Researcher: The target is shikimate kinase from Aeromonas.

Target sequence: MTNITQEALIKELEKLEAGSIIAIEGPCSSGKTTLSQVISKRLRLQYIDTDCFIINTKDEYISWLDIEHIKEVINSFSDRKKSLIVSGICLQRTLSLIGLSATFTVYIKKLSNEGIWNYGFDISNCMENGDNSIPTLQPHKSDMVYHLEYAPHEKANFIYTYQTD

Starting binder sequence: MSLEEYVEEAERKYGIEIEIVEDDDGDLTIRLRHGNRQMEASLINDDDDDDAEEDAWELVYLFIQMVKKEQQ

In silico complex, binder last:
Amino acid sequence: MTNITQEALIKELEKLEAGSIIAIEGPCSSGKTTLSQVISKRLRLQYIDTDCFIINTKDEYISWLDIEHIKEVINSFSDRKKSLIVSGICLQRTLSLIGLSATFTVYIKKLSNEGIWNYGFDISNCMENGDNSIPTLQPHKSDMVYHLEYAPHEKANFIYTYQTD
Amino acid sequence: MSLEEYVEEAERKYGIEIEIVEDDDGDLTIRLRHGNRQMEASLINDDDDDDAEEDAWELVYLFIQMVKKEQQ
Repeated sequence: MTNITQEALIKELEKLEAGSIIAIEGPCSSGKTTLSQVISKRLRLQYIDTDCFIINTKDEYISWLDIEHIKEVINSFSDRKKSLIVSGICLQRTLSLIGLSATFTVYIKKLSNEGIWNYGFDISNCMENGDNSIPTLQPHKSDMVYHLEYAPHEKANFIYTYQTD
Repeated sequence: MSLEEYVEEAERKYGIEIEIVEDDDGDLTIRLRHGNRQMEASLINDDDDDDAEEDAWELVYLFIQMVKKEQQ
């Protein structure tokens, strides 16, 4: 029992049917891996990080991923009615490429020590100012385009918010 | 073929790097790496959950199979 937000999330995830795909989303360095590990231990589920499936760095982030390997892992767990935690950036787009969608989505909002979700301002700035405000380097460029297109931070089933020191 | 034999074959025959890392709680993570590919599988030790270890080995099997296909 580390905090109230974690307990609330665990209770929601316990309601899911066997064979669920649990998506953990958020920008780079938002704490996706840490949260995935907590959930994995609490619910006795495996997790995968899509960044572990990078096989090149050519072009844009989505083309870096071995999506066929990701598909095989997810289908293996689904076929056996085993839930799986899947964490990563651009995650709904990645799942869509292999004909899948998440059963339940968690979006992480990492707040500064002043309680500010700085990535939220970055998204708003890009919405207002167009292509010139989008990051130029991968994977940040692809992740911002993903946020503008998919709005994972608005559509997630659960918003996991925590504040750093 | 047993999982142990499969892992030994993976290391010797296919050059897959395997590392086992223990956390402060005594739980083990299996890390596999080959070239640009990597995977982690968690061995959550719980007497009441026989399936948890099996799920970790499934990740290991799938990783090794993908590396084998790549080398065909």

Every effect described here is computed from predicted structures, and neither the structures nor the outcomes are measured.

In the first round, what do the binder mutations N36R and A56P do?

Modeller: Loop residue N36 rests against target I55 and hydrogen-bonds to its backbone, while A56, in the second helix, grazes target Q46. The variant is predicted to bind far more weakly and is dropped. It has no reliable placement on the target, so contacts cannot explain the result, though proline may disrupt the helix.

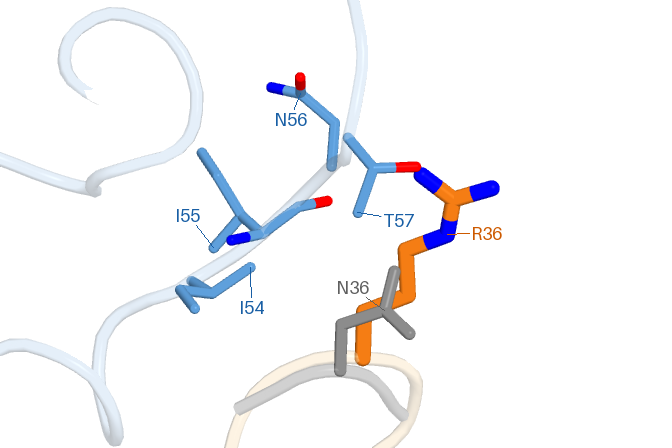
N36R overlaid on the earlier pose near target I54, I55, N56 and T57, with the old side chain gray, the new one orange and target residues blue. In every panel, a dashed line is a polar contact in that particular model; the discussion ignores those that don't recur across predictions.

Researcher: What about S42A with D49E?

Modeller: S42, in the third strand, hydrogen-bonds through its backbone to target Q46, and loop residue D49 brushes target R44. Predicted binding is essentially unchanged, so the starting design stays. Alanine keeps the bond, which needs no particular side chain. E49 forms a salt bridge with target R44, without evident benefit.

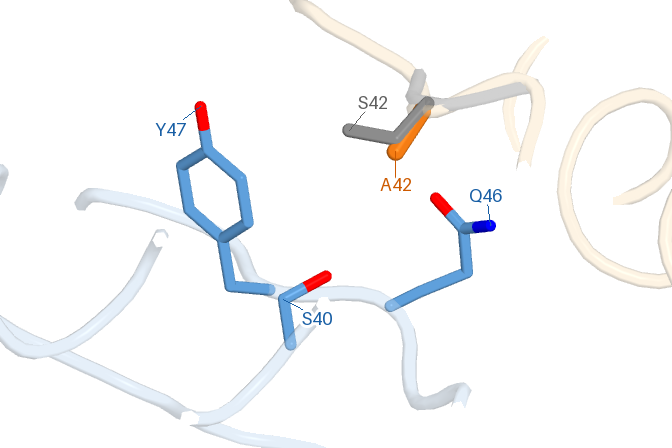
S42A with target S40, Q46 and Y47.

Researcher: And D49S with D55E?

Modeller: D49 has only that light contact, but D55, in the second helix, lies against target F77 and K82 and forms salt bridges with target R80 and K82. The pair is expected to reduce affinity and is discarded. S49 makes no lasting contact. E55 keeps the packing but loses the bridges, suggesting that the same charge on a longer side chain is poorly positioned.

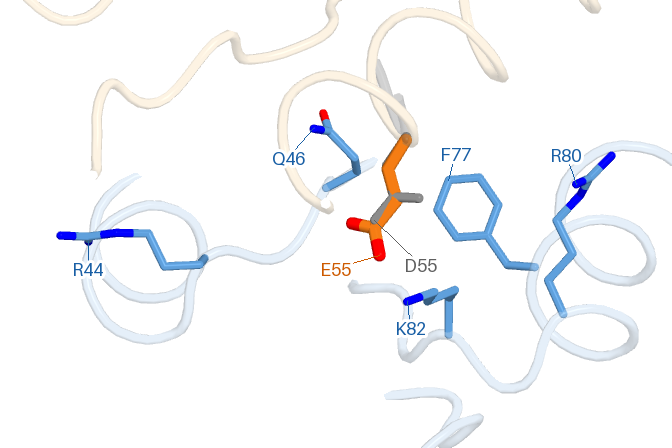
D55E with target R44, Q46, F77, R80 and K82.

Researcher: How do D49N, E58D and L62G fare together?

Modeller: D49 skims target R44. On the second helix, E58 hydrogen-bonds to target S76 and leans on target R80, while L62 covers target V73. This variant comes out behind in the prediction. N49 loses contact, while D58 keeps the hydrogen bond and gains a salt bridge to target R80. Glycine leaves target V73 without leucine's cover and favors helices poorly, a plausible cost.

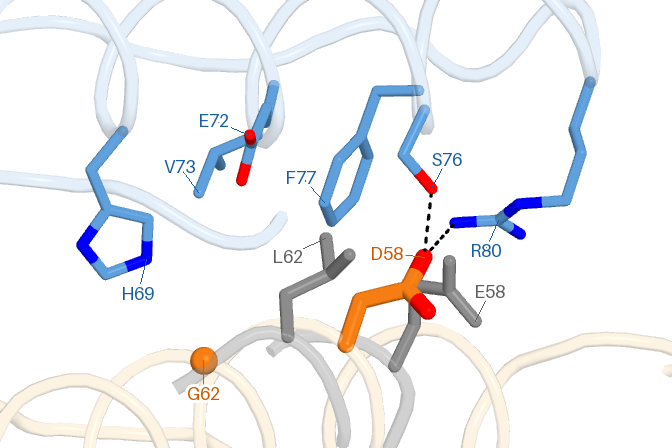
E58D and L62G with target H69, E72, V73, S76, F77 and R80.

Researcher: What happens with N36Q, A41K and K69R?

Modeller: N36 holds the backbone of target I55, strand residue A41 grazes target Q46, and helix residue K69 pairs with target E72. The result is expected to be a much weaker binder, and no trustworthy complex emerges. Both replacements of N36 accompany this result, hinting that its short amide matters, but neither is tested alone.

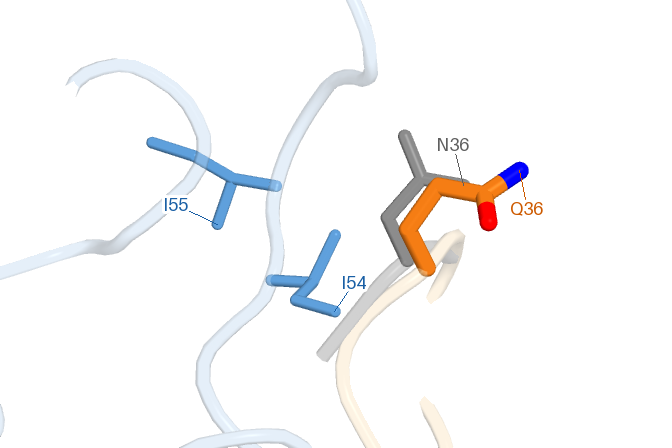
N36Q with target I54 and I55.

Researcher: What do R37Y and A41Y do?

Modeller: R37, in the third strand, lies against target I55, forms a salt bridge with target D66 and hydrogen-bonds to target H69. A41 is hardly involved. The mutations are predicted to impair binding severely. Y37 still meets target I55 and hydrogen-bonds to target D66, but the charge pairing and histidine bond disappear, which may explain the drop. Y41 only brushes target Q46.

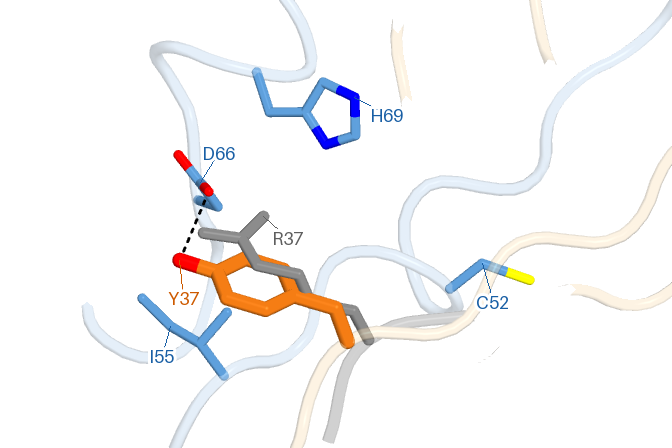
R37Y with target C52, I55, D66 and H69.

Researcher: How about E40Q with L62D?

Modeller: Strand residue E40 hydrogen-bonds to target Y47, and L62 sits against target V73. The variant is predicted to bind more weakly, leaving the starting design in place. Q40 touches the tyrosine without bonding, and D62 only skims target H69, V73 and S76. As with glycine, losing the hydrophobic side chain at 62 is a likely cost.

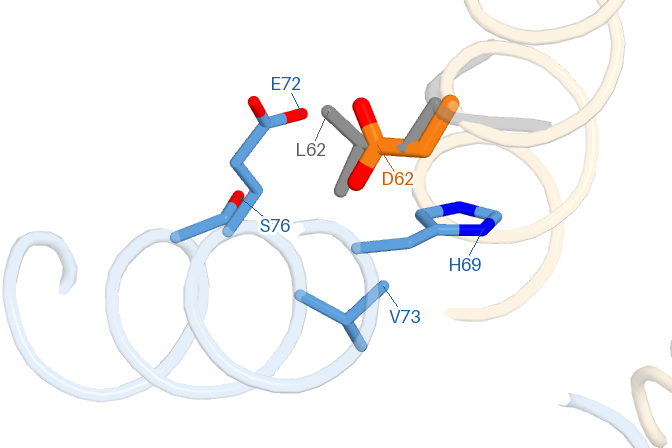
L62D with target H69, E72, V73 and S76.

Researcher: And S42L, D55N and E58W?

Modeller: S42 bonds through its backbone to target Q46, D55 bridges to target R80 and K82, and E58 contacts target S76 and R80. The prediction is about level, and nothing is carried forward. L42 keeps the backbone bond and reaches target K41. N55 trades its bridges for a hydrogen bond to target R80, while W58 adds contact with target F77. Extra packing may offset the lost charge pairing.

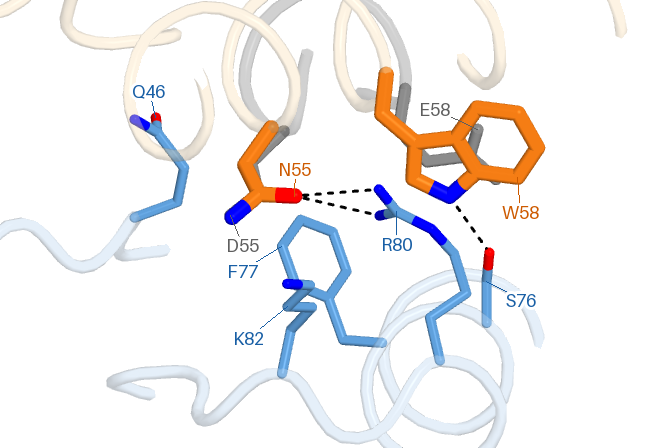
D55N and E58W with target Q46, S76, F77, R80 and K82.

Researcher: What comes of E40K with I44R?

Modeller: E40 bonds to target Y47, and the binder's loop residue I44 rests against target R44. The pair is expected to enhance affinity, and this becomes the best design so far. K40 lies against target C52 instead. The binder's new R44 touches target R44 and L45 and hydrogen-bonds to the L45 backbone. That added bond may outweigh having like charges close together, although neither mutation can be credited separately.

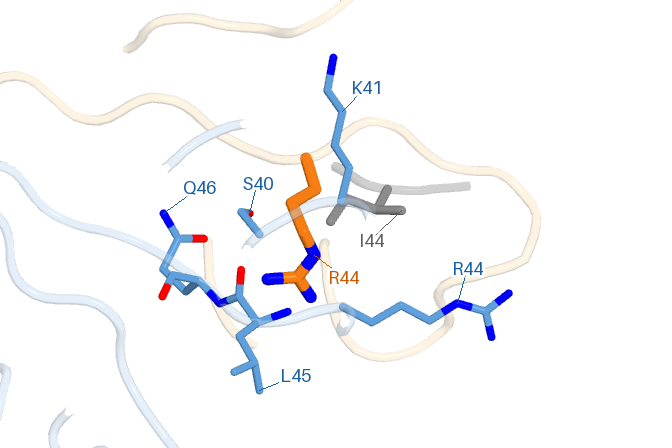
I44R with target S40, K41, R44, L45 and Q46.

Researcher: On that design, what do K40F and E58K do?

Modeller: K40 touches target C52, while E58 bonds to target S76 and now also nestles against target F77 and R80. The variant is expected to be a weaker binder and is set aside. F40 contacts both target Y47 and C52, but K58 has no stable partner. Repulsion from target R80 could be keeping the lysine away.

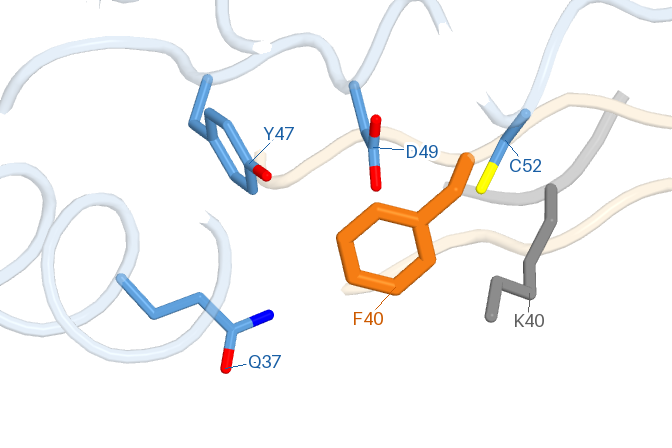
K40F with target Q37, Y47, D49 and C52.

Researcher: What about D27L, R37S and K40E?

Modeller: D27, in the second strand, forms a salt bridge with target K41. R37 engages target I55 and D66, and K40 meets target C52. This combination comes out far behind in the prediction. L27 retains only nonpolar contact with target K41, and S37 merely brushes target C52, I54 and I55. E40 regains its bond to target Y47. The lost salt bridges probably contribute, along with the reversal at 40.

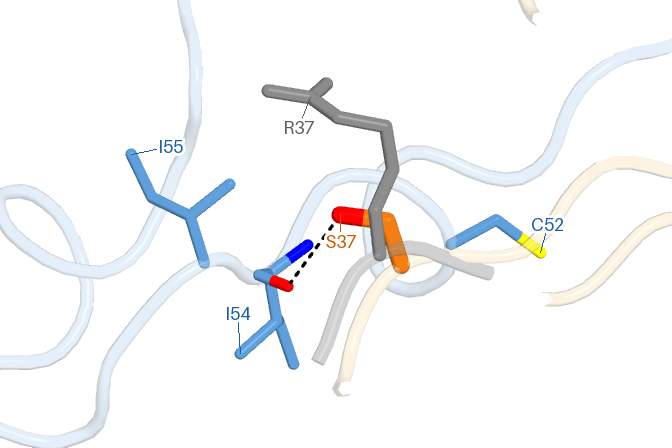
R37S with target C52, I54 and I55, the old binder overlaid on the new pose.

Researcher: How do D46Q and D51N fare?

Modeller: In the best design so far, loop residue D46 only grazes target R44, and helix residue D51 only grazes target K82. The mutations are predicted to impair binding and are not kept. Q46 on the binder makes no persistent contact, while N51 hydrogen-bonds to target K82. These contacts explain little, but removing negative charge near a basic surface may weaken longer-range attraction.

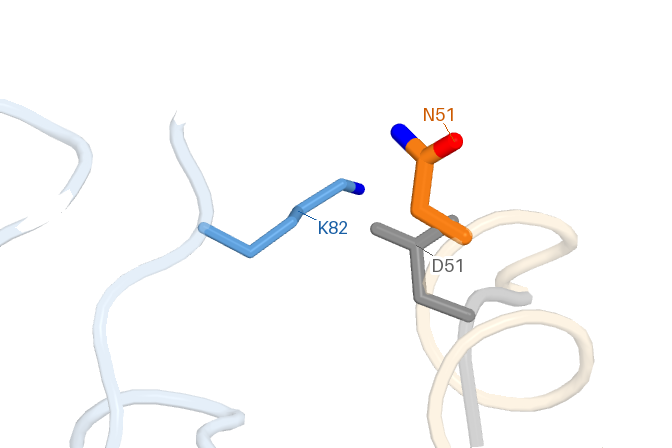
D51N with target K82.

Researcher: And R37E with M39K?

Modeller: R37 pairs with target D66 and lies along target I55, while its strand neighbor M39 rests on target F53. The variant is predicted to bind much more weakly, with no dependable binding arrangement. Plausibly, glutamate repels target D66, and lysine brings a charge to an aromatic contact that suits methionine.

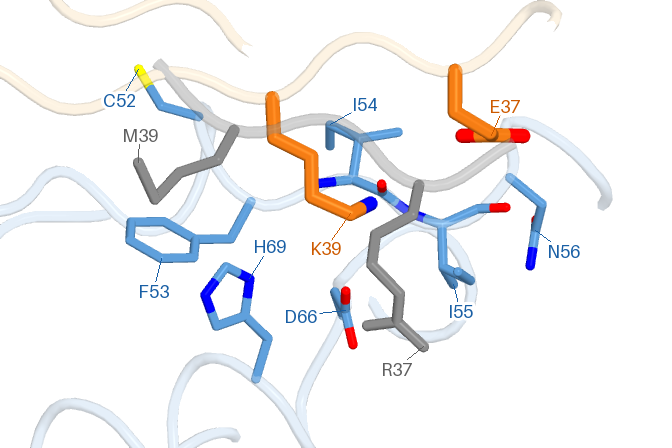
R37E and M39K overlaid on the earlier pose near target C52, F53, I54, I55, N56, D66 and H69.

Researcher: What happens with D25K, S42E and E58I?

Modeller: Loop residue D25 now just brushes target K41, S42 bonds through its backbone to target Q46, and E58 contacts target S76, F77 and R80. The result is expected to be a much stronger binder and becomes the best design so far. E42 hydrogen-bonds to target Q37, lies against target Q37 and Y47, and pairs backbone to backbone with Y47. I58 leans on target R80, and the binder's D27 switches its salt bridge from target K41 to R44. K25 sits near that same arginine, seemingly unfavorably. The new anchoring at 42 is a plausible source of the gain, though it is not isolated.

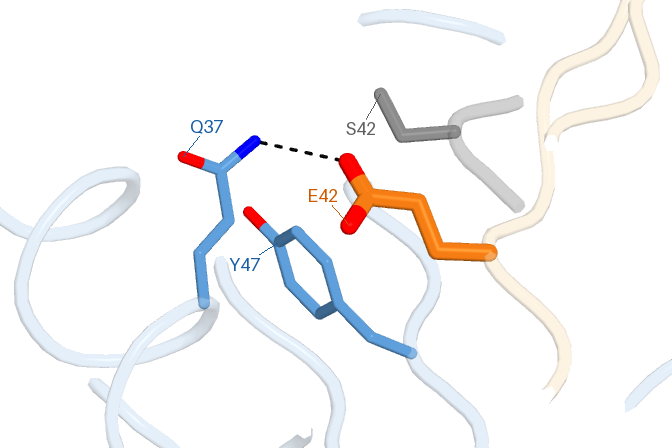
S42E with target Q37 and Y47.

Researcher: From there, what do D27G, R44I and D55G do?

Modeller: D27 bridges to target R44. The binder's R44 bonds to target S40 and touches target R44 and L45, while D55 engages target Q46, F77, R80 and K82. The mutations are expected to reduce affinity sharply and are dropped. G27 loses contact, and G55 scarcely reaches target F77. I44 touches target S40 and bonds through its backbone to target Q46. Stripping acidic partners from the target's basic residues probably accounts for much of the loss.

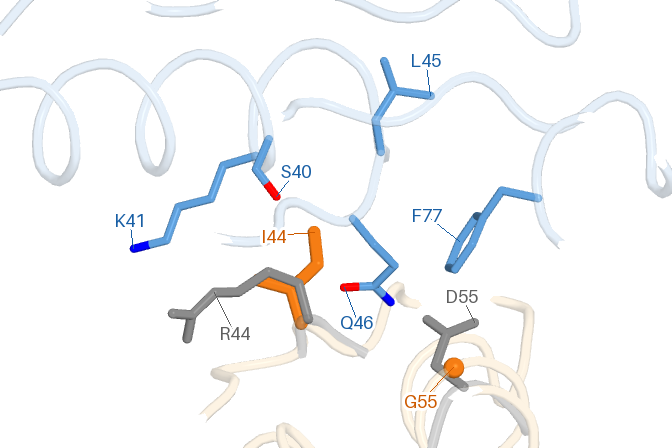
R44I and D55G with target S40, K41, L45, Q46 and F77, the old binder overlaid on the new pose.

Researcher: How about K40L with E42K?

Modeller: K40 rests against target C52, and E42 holds target Q37 and Y47. The pair comes out behind in the prediction and is not retained. L40 keeps its contact and adds a backbone bond with target C52, but K42 only skims target Q46 and Y47. The binder's D27 also loses its salt bridge. This supports the idea that glutamate at 42 helps seat the strand.

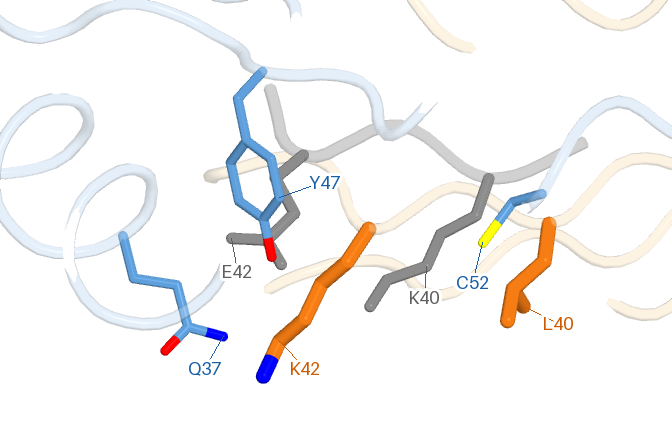
K40L and E42K with target Q37, Y47 and C52.

Researcher: What do D27N and M66L do?

Modeller: D27 pairs with target R44, and M66, in the second helix, lies across target E68 and H69. The variant is predicted to bind far more weakly and is discarded. N27 has no lasting contact, while L66 retains only target H69. Asparagine resembles aspartate in size, so the missing charge is a reasonable suspect, although leucine's shorter reach may also matter.

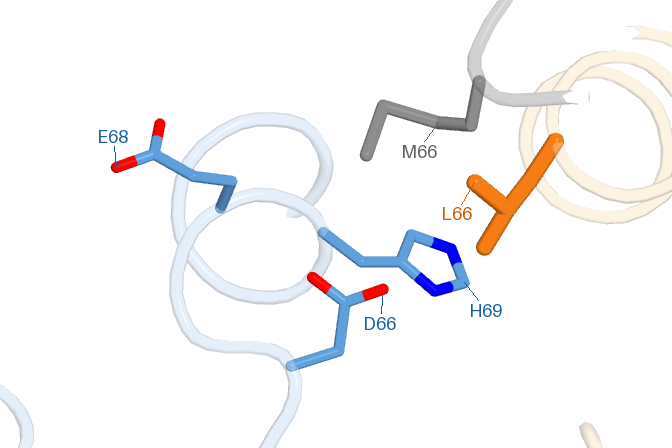
M66L with target D66, E68 and H69.

Researcher: Which design is best overall?

Modeller: The one carrying D25K, E40K, S42E, I44R and E58I. It is predicted to bind far more tightly than the starting design, with a confidently modelled interface.

Final binder sequence: MSLEEYVEEAERKYGIEIEIVEDDKGDLTIRLRHGNRQMKAELRNDDDDDDAEEDAWILVYLFIQMVKKEQQ

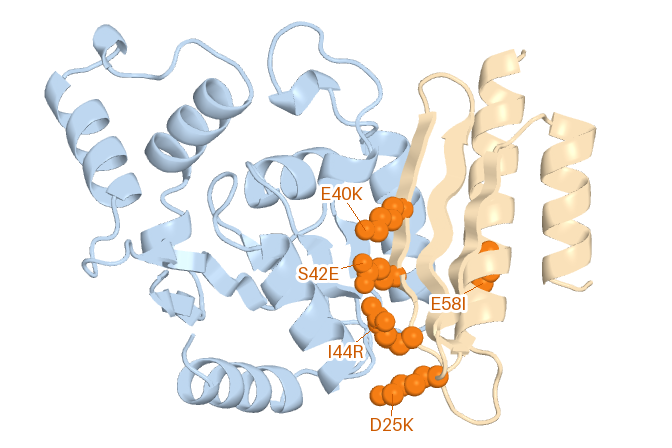
The final complex, with the target pale blue, the binder pale orange and side chains that differ from the start shown as orange spheres.

Researcher: What does this target want from a binder?

Modeller: The predictions favor a strand and a helix working together, though mutations always come in groups, so individual roles are inferred. Along the strand, they favor arginine at 37 for target D66 and I55, methionine at 39 against target F53, lysine at 40 beside target C52, and glutamate at 42 for target Q37 and Y47. The flanking loops suit asparagine at 36 and a long hydrogen-bond donor such as arginine at 44.

The target's basic residues suit aspartate at binder position 27, facing R44, and at 55, facing R80 and K82, though asparagine at 55 is tolerated in one combination. The helix supplies hydrophobic contact through I58, L59, L62, F63 and M66.

The predictions argue against removing the charge at 27 or 37, neutralizing 46 and 51 together, putting lysine at 39, 42 or 58, replacing L62 with glycine or aspartate, and introducing proline or glycine into the contacting helix.